Engineer: The target is a bacterial RCK N-terminal domain-containing protein, possibly just one domain of it. The site spans strands, helices and loops, with both hydrophobic and acidic residues.

Target sequence: MNWILLIGDEKFNLDVIKAIKHPDSIRCYDVNEIKNRYCVDFGTDHIFYDYDETGSILMDYERKDLKKIPFKNPHIIIMTYTSEERLRNILQHSIFPKGIYVDNDFGLIIPMEEYVRLGMPTR

Starting nanobody binder: QVQLQESGGGLVQAGGSLRLSCAASGNIRSRSAMGWYRQAPGKEREFVAGILRRGIANYADSVKGRFTISRDNAKNTVYLQMNSLKPEDTAVYYCAVLFFLLFGGLEGVEYWGQGTQVTVSS

Backbone model:
Amino acid sequence: MNWILLIGDEKFNLDVIKAIKHPDSIRCYDVNEIKNRYCVDFGTDHIFYDYDETGSILMDYERKDLKKIPFKNPHIIIMTYTSEERLRNILQHSIFPKGIYVDNDFGLIIPMEEYVRLGMPTR
Amino acid sequence: QVQLQESGGGLVQAGGSLRLSCAASGNIRSRSAMGWYRQAPGKEREFVAGILRRGIANYADSVKGRFTISRDNAKNTVYLQMNSLKPEDTAVYYCAVLFFLLFGGLEGVEYWGQGTQVTVSS
């Protein structure tokens, strides 16, 4: 299991994620046991989206990384996946809001469109 | 290729204190947390405490006010100070490297330690 961080402006939240079509998904639901977790189930694999409501992840960013993020009040959603192939398929074929950023937690903090063009490196 | 080396477990009387340590070797991702889980006999493994690189910590409700997590980034080491120990704190304690502490589940754990036994007697 691995993850990337999705970074948007103050309007970026789980409602935005729920509007995105996920090809081949069997079901999508809020996880009752975990506040602010949305699950997209594909049967053999899944994706979690976790909204950082308290801003704790953002508060842990160093200044050098914050400078790469163009939003005054950034919102962060953690995208957790069990399949790299699934991650790449979803990012490539689903329509995410324009202007969001990806932090791959391996040194890239870049626009989603650029992340896709680079082959969506997870390491 | 992170290895976790735990120490500090043992037997202690109720009301006593114990300090766990966990040293990590290898590269830990900058957004990863370090923390502690525990598993009592016949129970599922549960989150105890976690700490981010810059010191933001979170605790399970059952240990708040009694346990303190801390971190020495120069040594890549996390500590769990356990005070006012109770028999129900008896468990194997596992060091973990996890995605971040706020979600508390097992799914975000990248690496597990071997575990260290903590036994609290009355």

Analyst: All structures and binding outcomes here are computed rather than measured. Numbering is sequential along each chain, with no antibody scheme.

Engineer: The starting design is the current lead. Its Arg53, in CDR2, grazes target Asp60, and Glu110, in CDR3, rests on target Trp3. Should Arg53Lys+Glu110Asp bind worse?

Analyst: No, predicted binding is about the same, so the lead stays. Both replacements preserve charge and contacts.

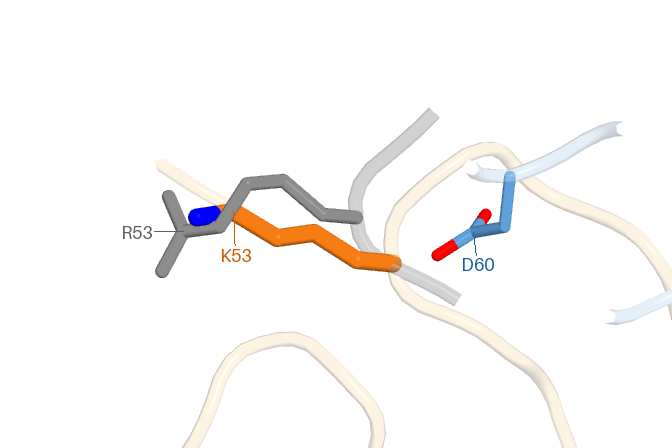
Arg53Lys beside target Asp60, with the old side chain gray, the new orange and the target blue. Here and below, any dashes link polar atoms that lie close in one sampled model; the text goes by what most predictions agree on, which may be fewer bonds.

Engineer: Consider Arg31Pro+Phe103Thr. Arg31, in CDR1, forms salt bridges with target Asp65 and Asp103; Phe103 has no stable contact. Does this raise, lower or preserve binding?

Analyst: It sharply lowers predicted binding, leaving no reliable pose. Proline removes the charge and constrains the backbone, a plausible cause, though neither replacement is isolated.

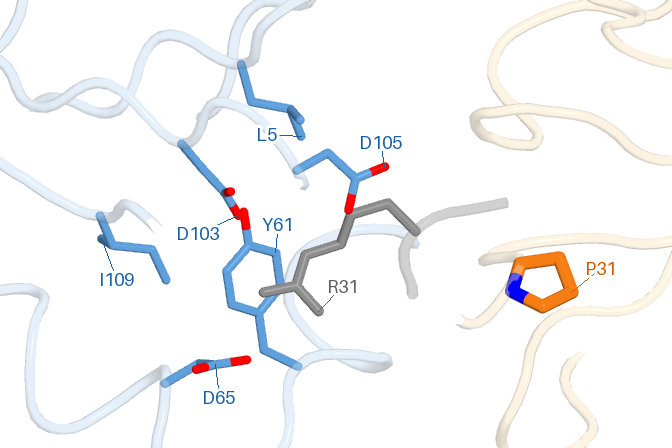
Arg31Pro laid onto the earlier pose, near target Asp65, Asp103 and Asp105.

Engineer: Binder Leu98, in CDR3, makes no lasting target contact. Is Leu98Ile better, worse or a tie?

Analyst: Worse, by prediction, with an uncertain pose. The contacts don't explain why.

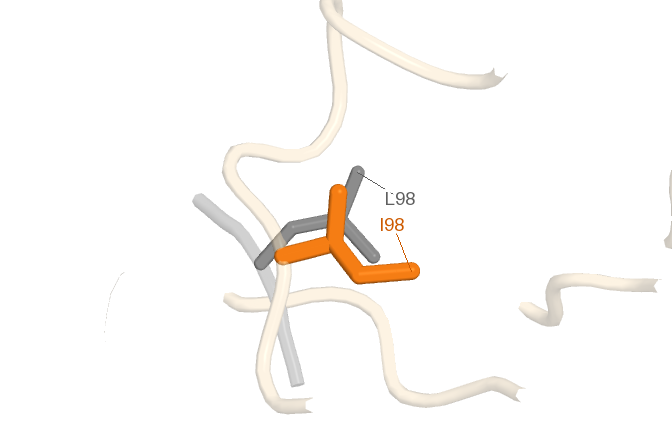
Leu98Ile, with no target residue close enough to draw.

Engineer: Binder Arg29 hydrogen-bonds to target Asn2 and pairs with Asp105, while Phe99 lies against target Trp3 and Ile78. Gain, loss or no change from Arg29Gln+Phe99His?

Analyst: A predicted loss. No dependable pose emerges, and either replacement could be responsible.

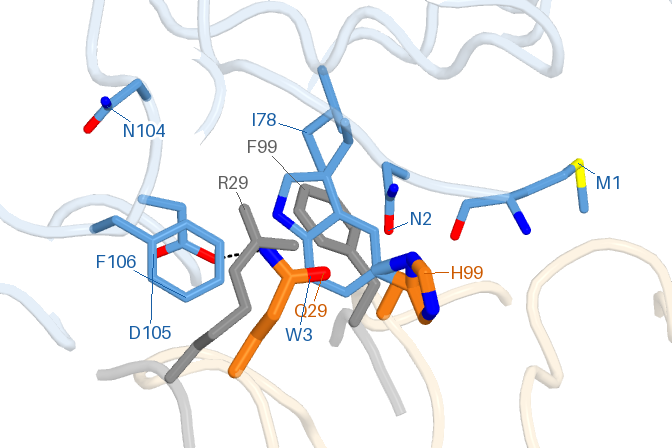
Arg29Gln+Phe99His near target Asn2, Trp3, Ile78 and Asp105.

Engineer: Arg29 also touches target Trp3 and Phe106. Should Arg29Pro bind worse than the current lead?

Analyst: Yes, it is predicted to, and its placement is unclear. Proline probably cannot supply the reach or hydrogen bonds of a long polar side chain.

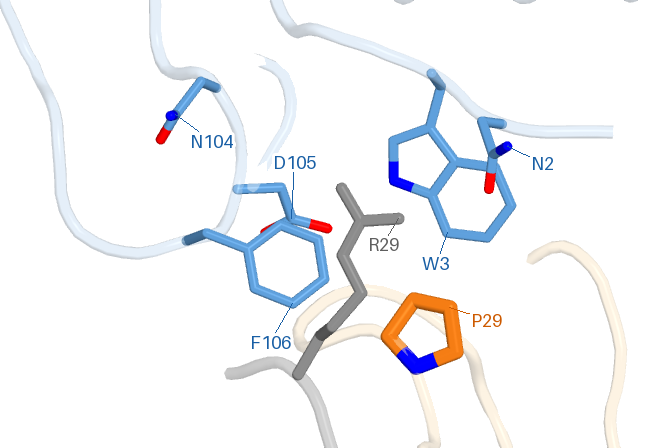
Arg29Pro near target Asn2, Trp3 and Phe106.

Engineer: Consider Ser30Arg, in CDR1, where serine hydrogen-bonds to target Asp105. Does it raise, lower or preserve binding?

Analyst: It greatly raises predicted binding and becomes the current lead. Arg30 bonds to target Asp105 through its backbone and forms a salt bridge with Asp65, despite nearby target Lys64 and Lys68. The pose shifts and binder Arg29 and Arg31 lose salt bridges, so the benefit may come from reseating the whole loop.

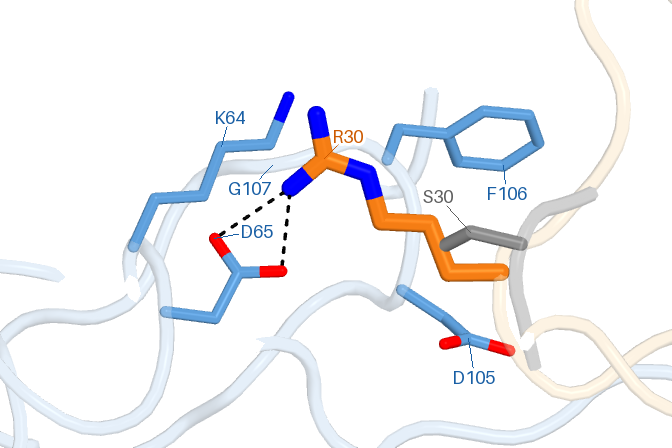
Ser30Arg near target Lys64, Asp65 and Asp105.

Engineer: Binder Arg29 still bonds to target Asn2, and Phe99 touches target Met1, Trp3 and Ile78. Tag Arg29Tyr+Phe99Val as better, worse or a tie.

Analyst: Far worse in the prediction. Tyr29 settles on target Trp3, Leu5 and Ile78, Val99 moves to target Asp50, and binder Arg30 loses its salt bridge. Tyrosine may be taking the patch that phenylalanine vacates, displacing the binder.

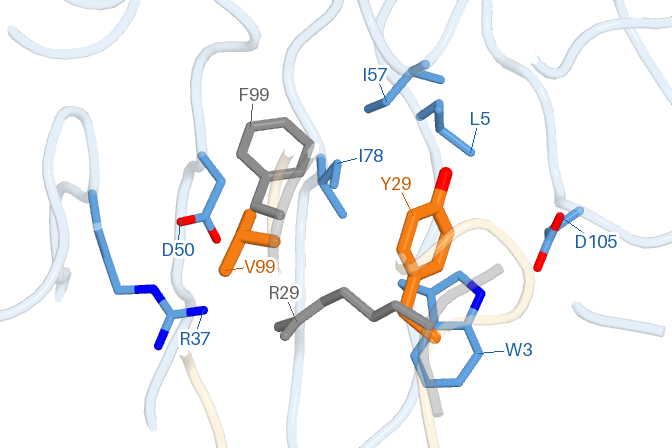
Arg29Tyr+Phe99Val near target Trp3, Asp50 and Ile78, with the old binder laid onto the new pose.

Engineer: Gain, loss or no change from Arg30Gln+Phe99Asn? Arg30 pairs with target Asp65 near the lysines, and Phe99 covers that hydrophobic patch.

Analyst: A predicted gain, making this the current lead. Gln30 gives up the salt bridge but keeps the backbone bonds to target Asp105. Asn99 still touches target Trp3 and Ile78 and adds a hydrogen bond to Thr80. That bond, less repulsion from the lysines, or both may help.

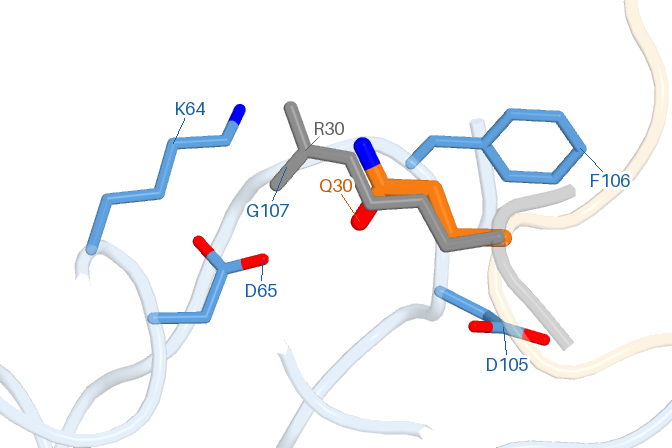
Arg30Gln near target Lys64, Asp65 and Asp105.

Engineer: Binder Arg54, in CDR2, lies against target Asp60 and bonds to it through the backbone. Should Arg54Gly bind worse?

Analyst: Yes, modelled binding is weaker. The backbone bond survives, but the packing disappears and the pose shifts. Glycine may also loosen the loop.

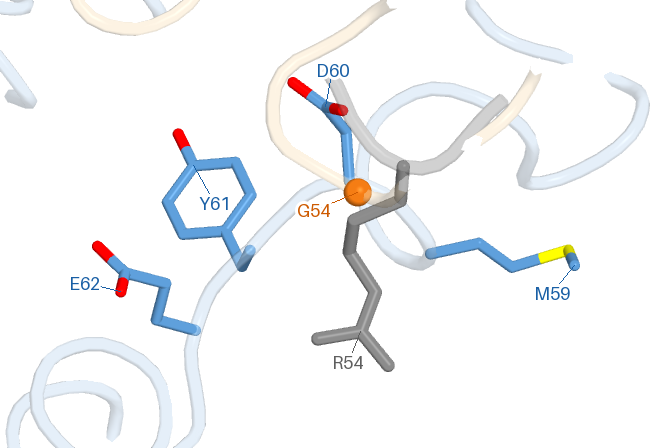
Arg54Gly near target Met59 and Asp60.

Engineer: Consider Arg29Gln+Leu98Ile. Arg29 bonds to target Asn2, and Leu98 now brushes target Trp3. Is binding raised, lowered or preserved?

Analyst: Greatly lowered, the prediction says. Gln29 keeps the packing without the Asn2 bond, and Ile98 has no stable contact. Leu98Ile also hurts alone, which makes it a suspect.

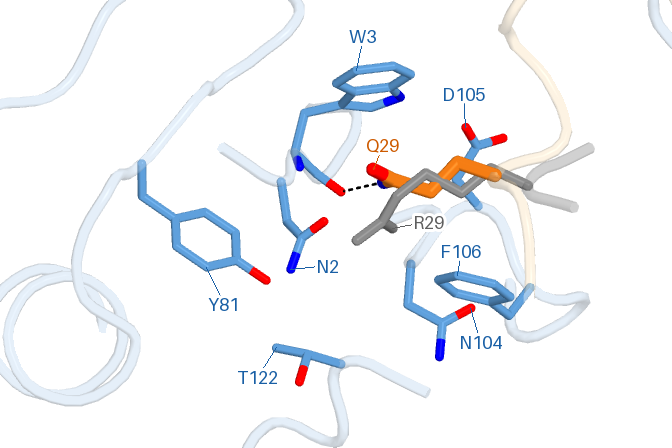
Arg29Gln near target Asn2, Trp3 and Phe106.

Engineer: Binder Leu52 sits against target Ser56, Ile57 and Asp60; Glu107 touches target Met1 and Phe48 and bonds to His46. Is Leu52Val+Glu107Lys better, worse or a tie?

Analyst: Far worse, as modelled. In a shifted pose, Val52 scarcely reaches target Asp60 and Lys107 disengages. Valine may be too short, though the charge reversal could matter too.

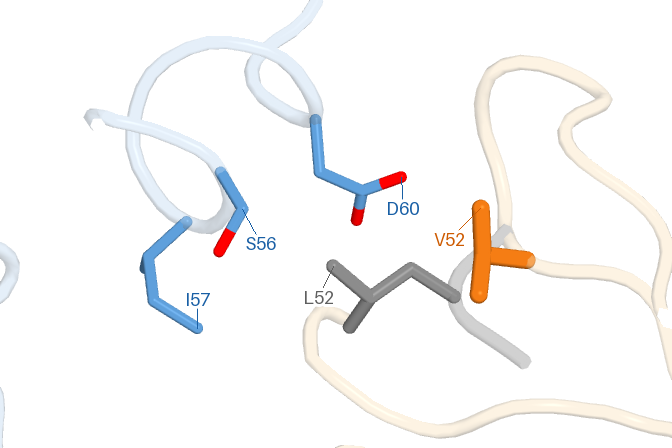
Leu52Val near target Ser56, Ile57 and Asp60.

Engineer: Binder Arg29 bonds to target Asn2 but lies near target Arg123, and Glu110 touches target Trp3. Gain, loss or no change from Arg29Gln+Glu110Ala?

Analyst: A computed gain, and this becomes the current lead. Gln29 keeps the Asn2 bond and packing against target Trp3, Asp105 and Phe106, while Ala110 still meets Trp3. Removing charge near Arg123 or beside the tryptophan may help. Arg29Gln also appears in losing pairs, so it cannot take the credit alone.

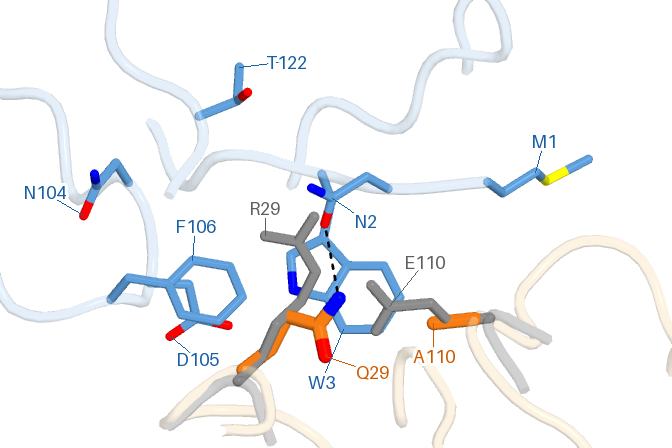
Arg29Gln+Glu110Ala near target Asn2, Trp3 and Phe106.

Engineer: Binder Arg54 bonds to target Asp60 and the Met59 backbone, while Asn99 touches target Trp3. Should Arg54Gln+Asn99Phe bind worse?

Analyst: Yes, much worse by prediction. Phe99 adds contact with target Ile78, but Gln54 lacks the Met59 bond and binder Leu52 loses its packing. A loosened CDR2 may outweigh the added hydrophobic contact.

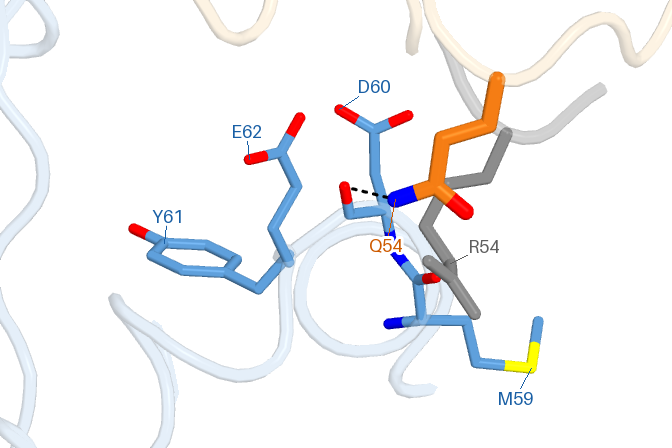
Arg54Gln near target Met59 and Asp60.

Engineer: Consider Ser32Lys+Arg53Ser. Ser32 touches target Trp3, and the Arg53 backbone bonds to target Asp60. Does binding rise, fall or hold?

Analyst: It is predicted to fall steeply. Both contacts persist, Ser53 adds a bond to Asp60, and binder Arg31 gains salt bridges. However, binder Gln30 and Arg31 lose some packing, perhaps because lysine crowds CDR1.

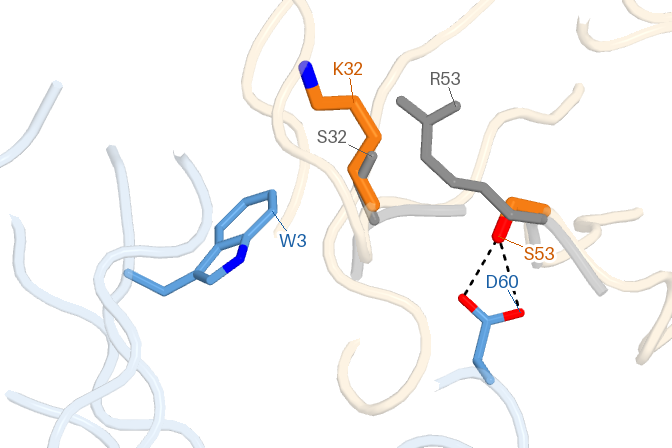
Ser32Lys+Arg53Ser near target Trp3 and Asp60.

Engineer: Binder Arg31 now pairs with target Asp60, and Leu101, in CDR3, nestles among target Asp50, Asp52, Ile57 and Ile78. Tag Arg31Ile+Leu101His as better, worse or a tie.

Analyst: Predicted far worse, with no trustworthy pose. Losing the salt bridge and putting a polar ring against isoleucines could both contribute.

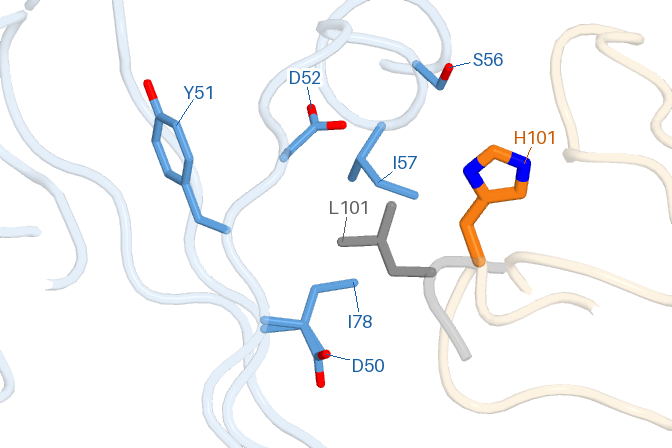
Leu101His laid onto the earlier pose, near target Ile57 and Ile78.

Engineer: Gain, loss or no change from Leu101Val+Glu107Ile? Leu101 occupies that same niche, and Glu107 now only skims target Met1.

Analyst: A large predicted loss. Val101 keeps the same neighbours and Ile107 meets target Met1 and Phe48, so these contacts offer little explanation. Valine may fill the space less well.

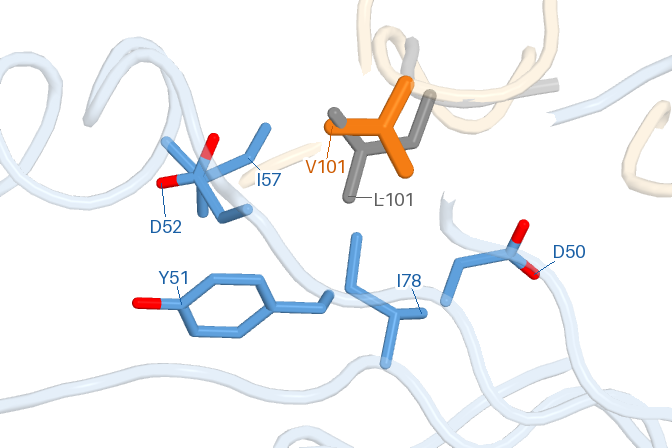
Leu101Val near target Asp50, Ile57 and Ile78.

Engineer: Beside Leu101 in its niche, binder Leu102 rests on target Arg37 and Asp50. Should Leu101Trp+Leu102Arg bind worse?

Analyst: Yes, it is expected to bind far worse. Trp101 reaches target Trp3, Arg102 pairs with target Asp50 but approaches Arg37, and binder Leu52 loses its packing. Excess bulk and repulsion are both plausible causes.

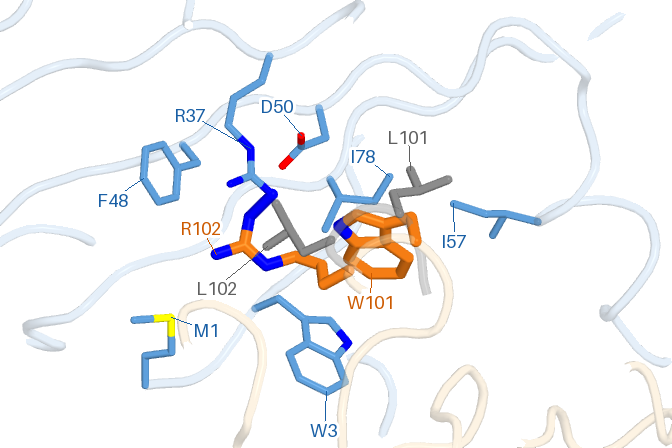
Leu101Trp+Leu102Arg near target Trp3, Arg37 and Asp50.

Engineer: Consider Gln30Asp+Ile56Leu. Gln30 touches target Asp105 and Phe106; Ile56, in CDR2, touches target Ser56 and Met59. Does this raise, lower or preserve binding?

Analyst: It lowers predicted binding. Asp30 keeps the backbone bonds but probably repels target Asp65 and Asp105, while Leu56 loses contact with target Met59.

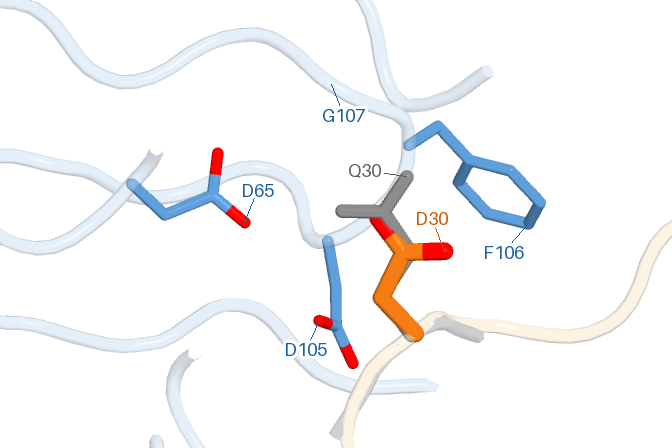
Gln30Asp near target Asp65 and Asp105.

Engineer: Which design is best overall?

Analyst: The one carrying Arg29Gln+Ser30Gln+Phe99Asn+Glu110Ala. It is predicted to bind far better than the start, with a confidently modelled interface.

Its sequence: QVQLQESGGGLVQAGGSLRLSCAASGNIQQRSAMGWYRQAPGKEREFVAGILRRGIANYADSVKGRFTISRDNAKNTVYLQMNSLKPEDTAVYYCAVLNFLLFGGLEGVAYWGQGTQVTVSS

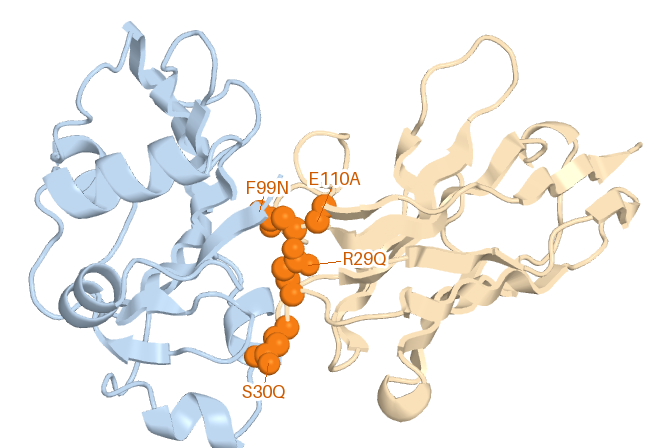
The final complex, target pale blue and binder pale orange, with side chains that differ from the start as orange spheres.

Engineer: What does this target want from a binder?

Analyst: In CDR1, the predictions favor neutral, polar glutamines at 29 and 30 against target Asp105 and Phe106, with Arg31 reaching target Asp60. In CDR2, they favor Leu52, Arg54 and Ile56 along the target's surface from Ser56 to Asp60. In CDR3, they favor medium-sized hydrophobic leucines at 101 and 102, the first against target Ile57 and Ile78. Around target Trp3, compact, uncharged binder residues fare best: Ser32, Asn99 and Ala110.

Most replacements come in pairs, so individual preferences remain inferences. The predictions disfavor proline at binder positions 29 or 31, acid at 30, shorter side chains at 52 or 54, isoleucine at 98, resizing 101, and trading close packing for extra salt bridges.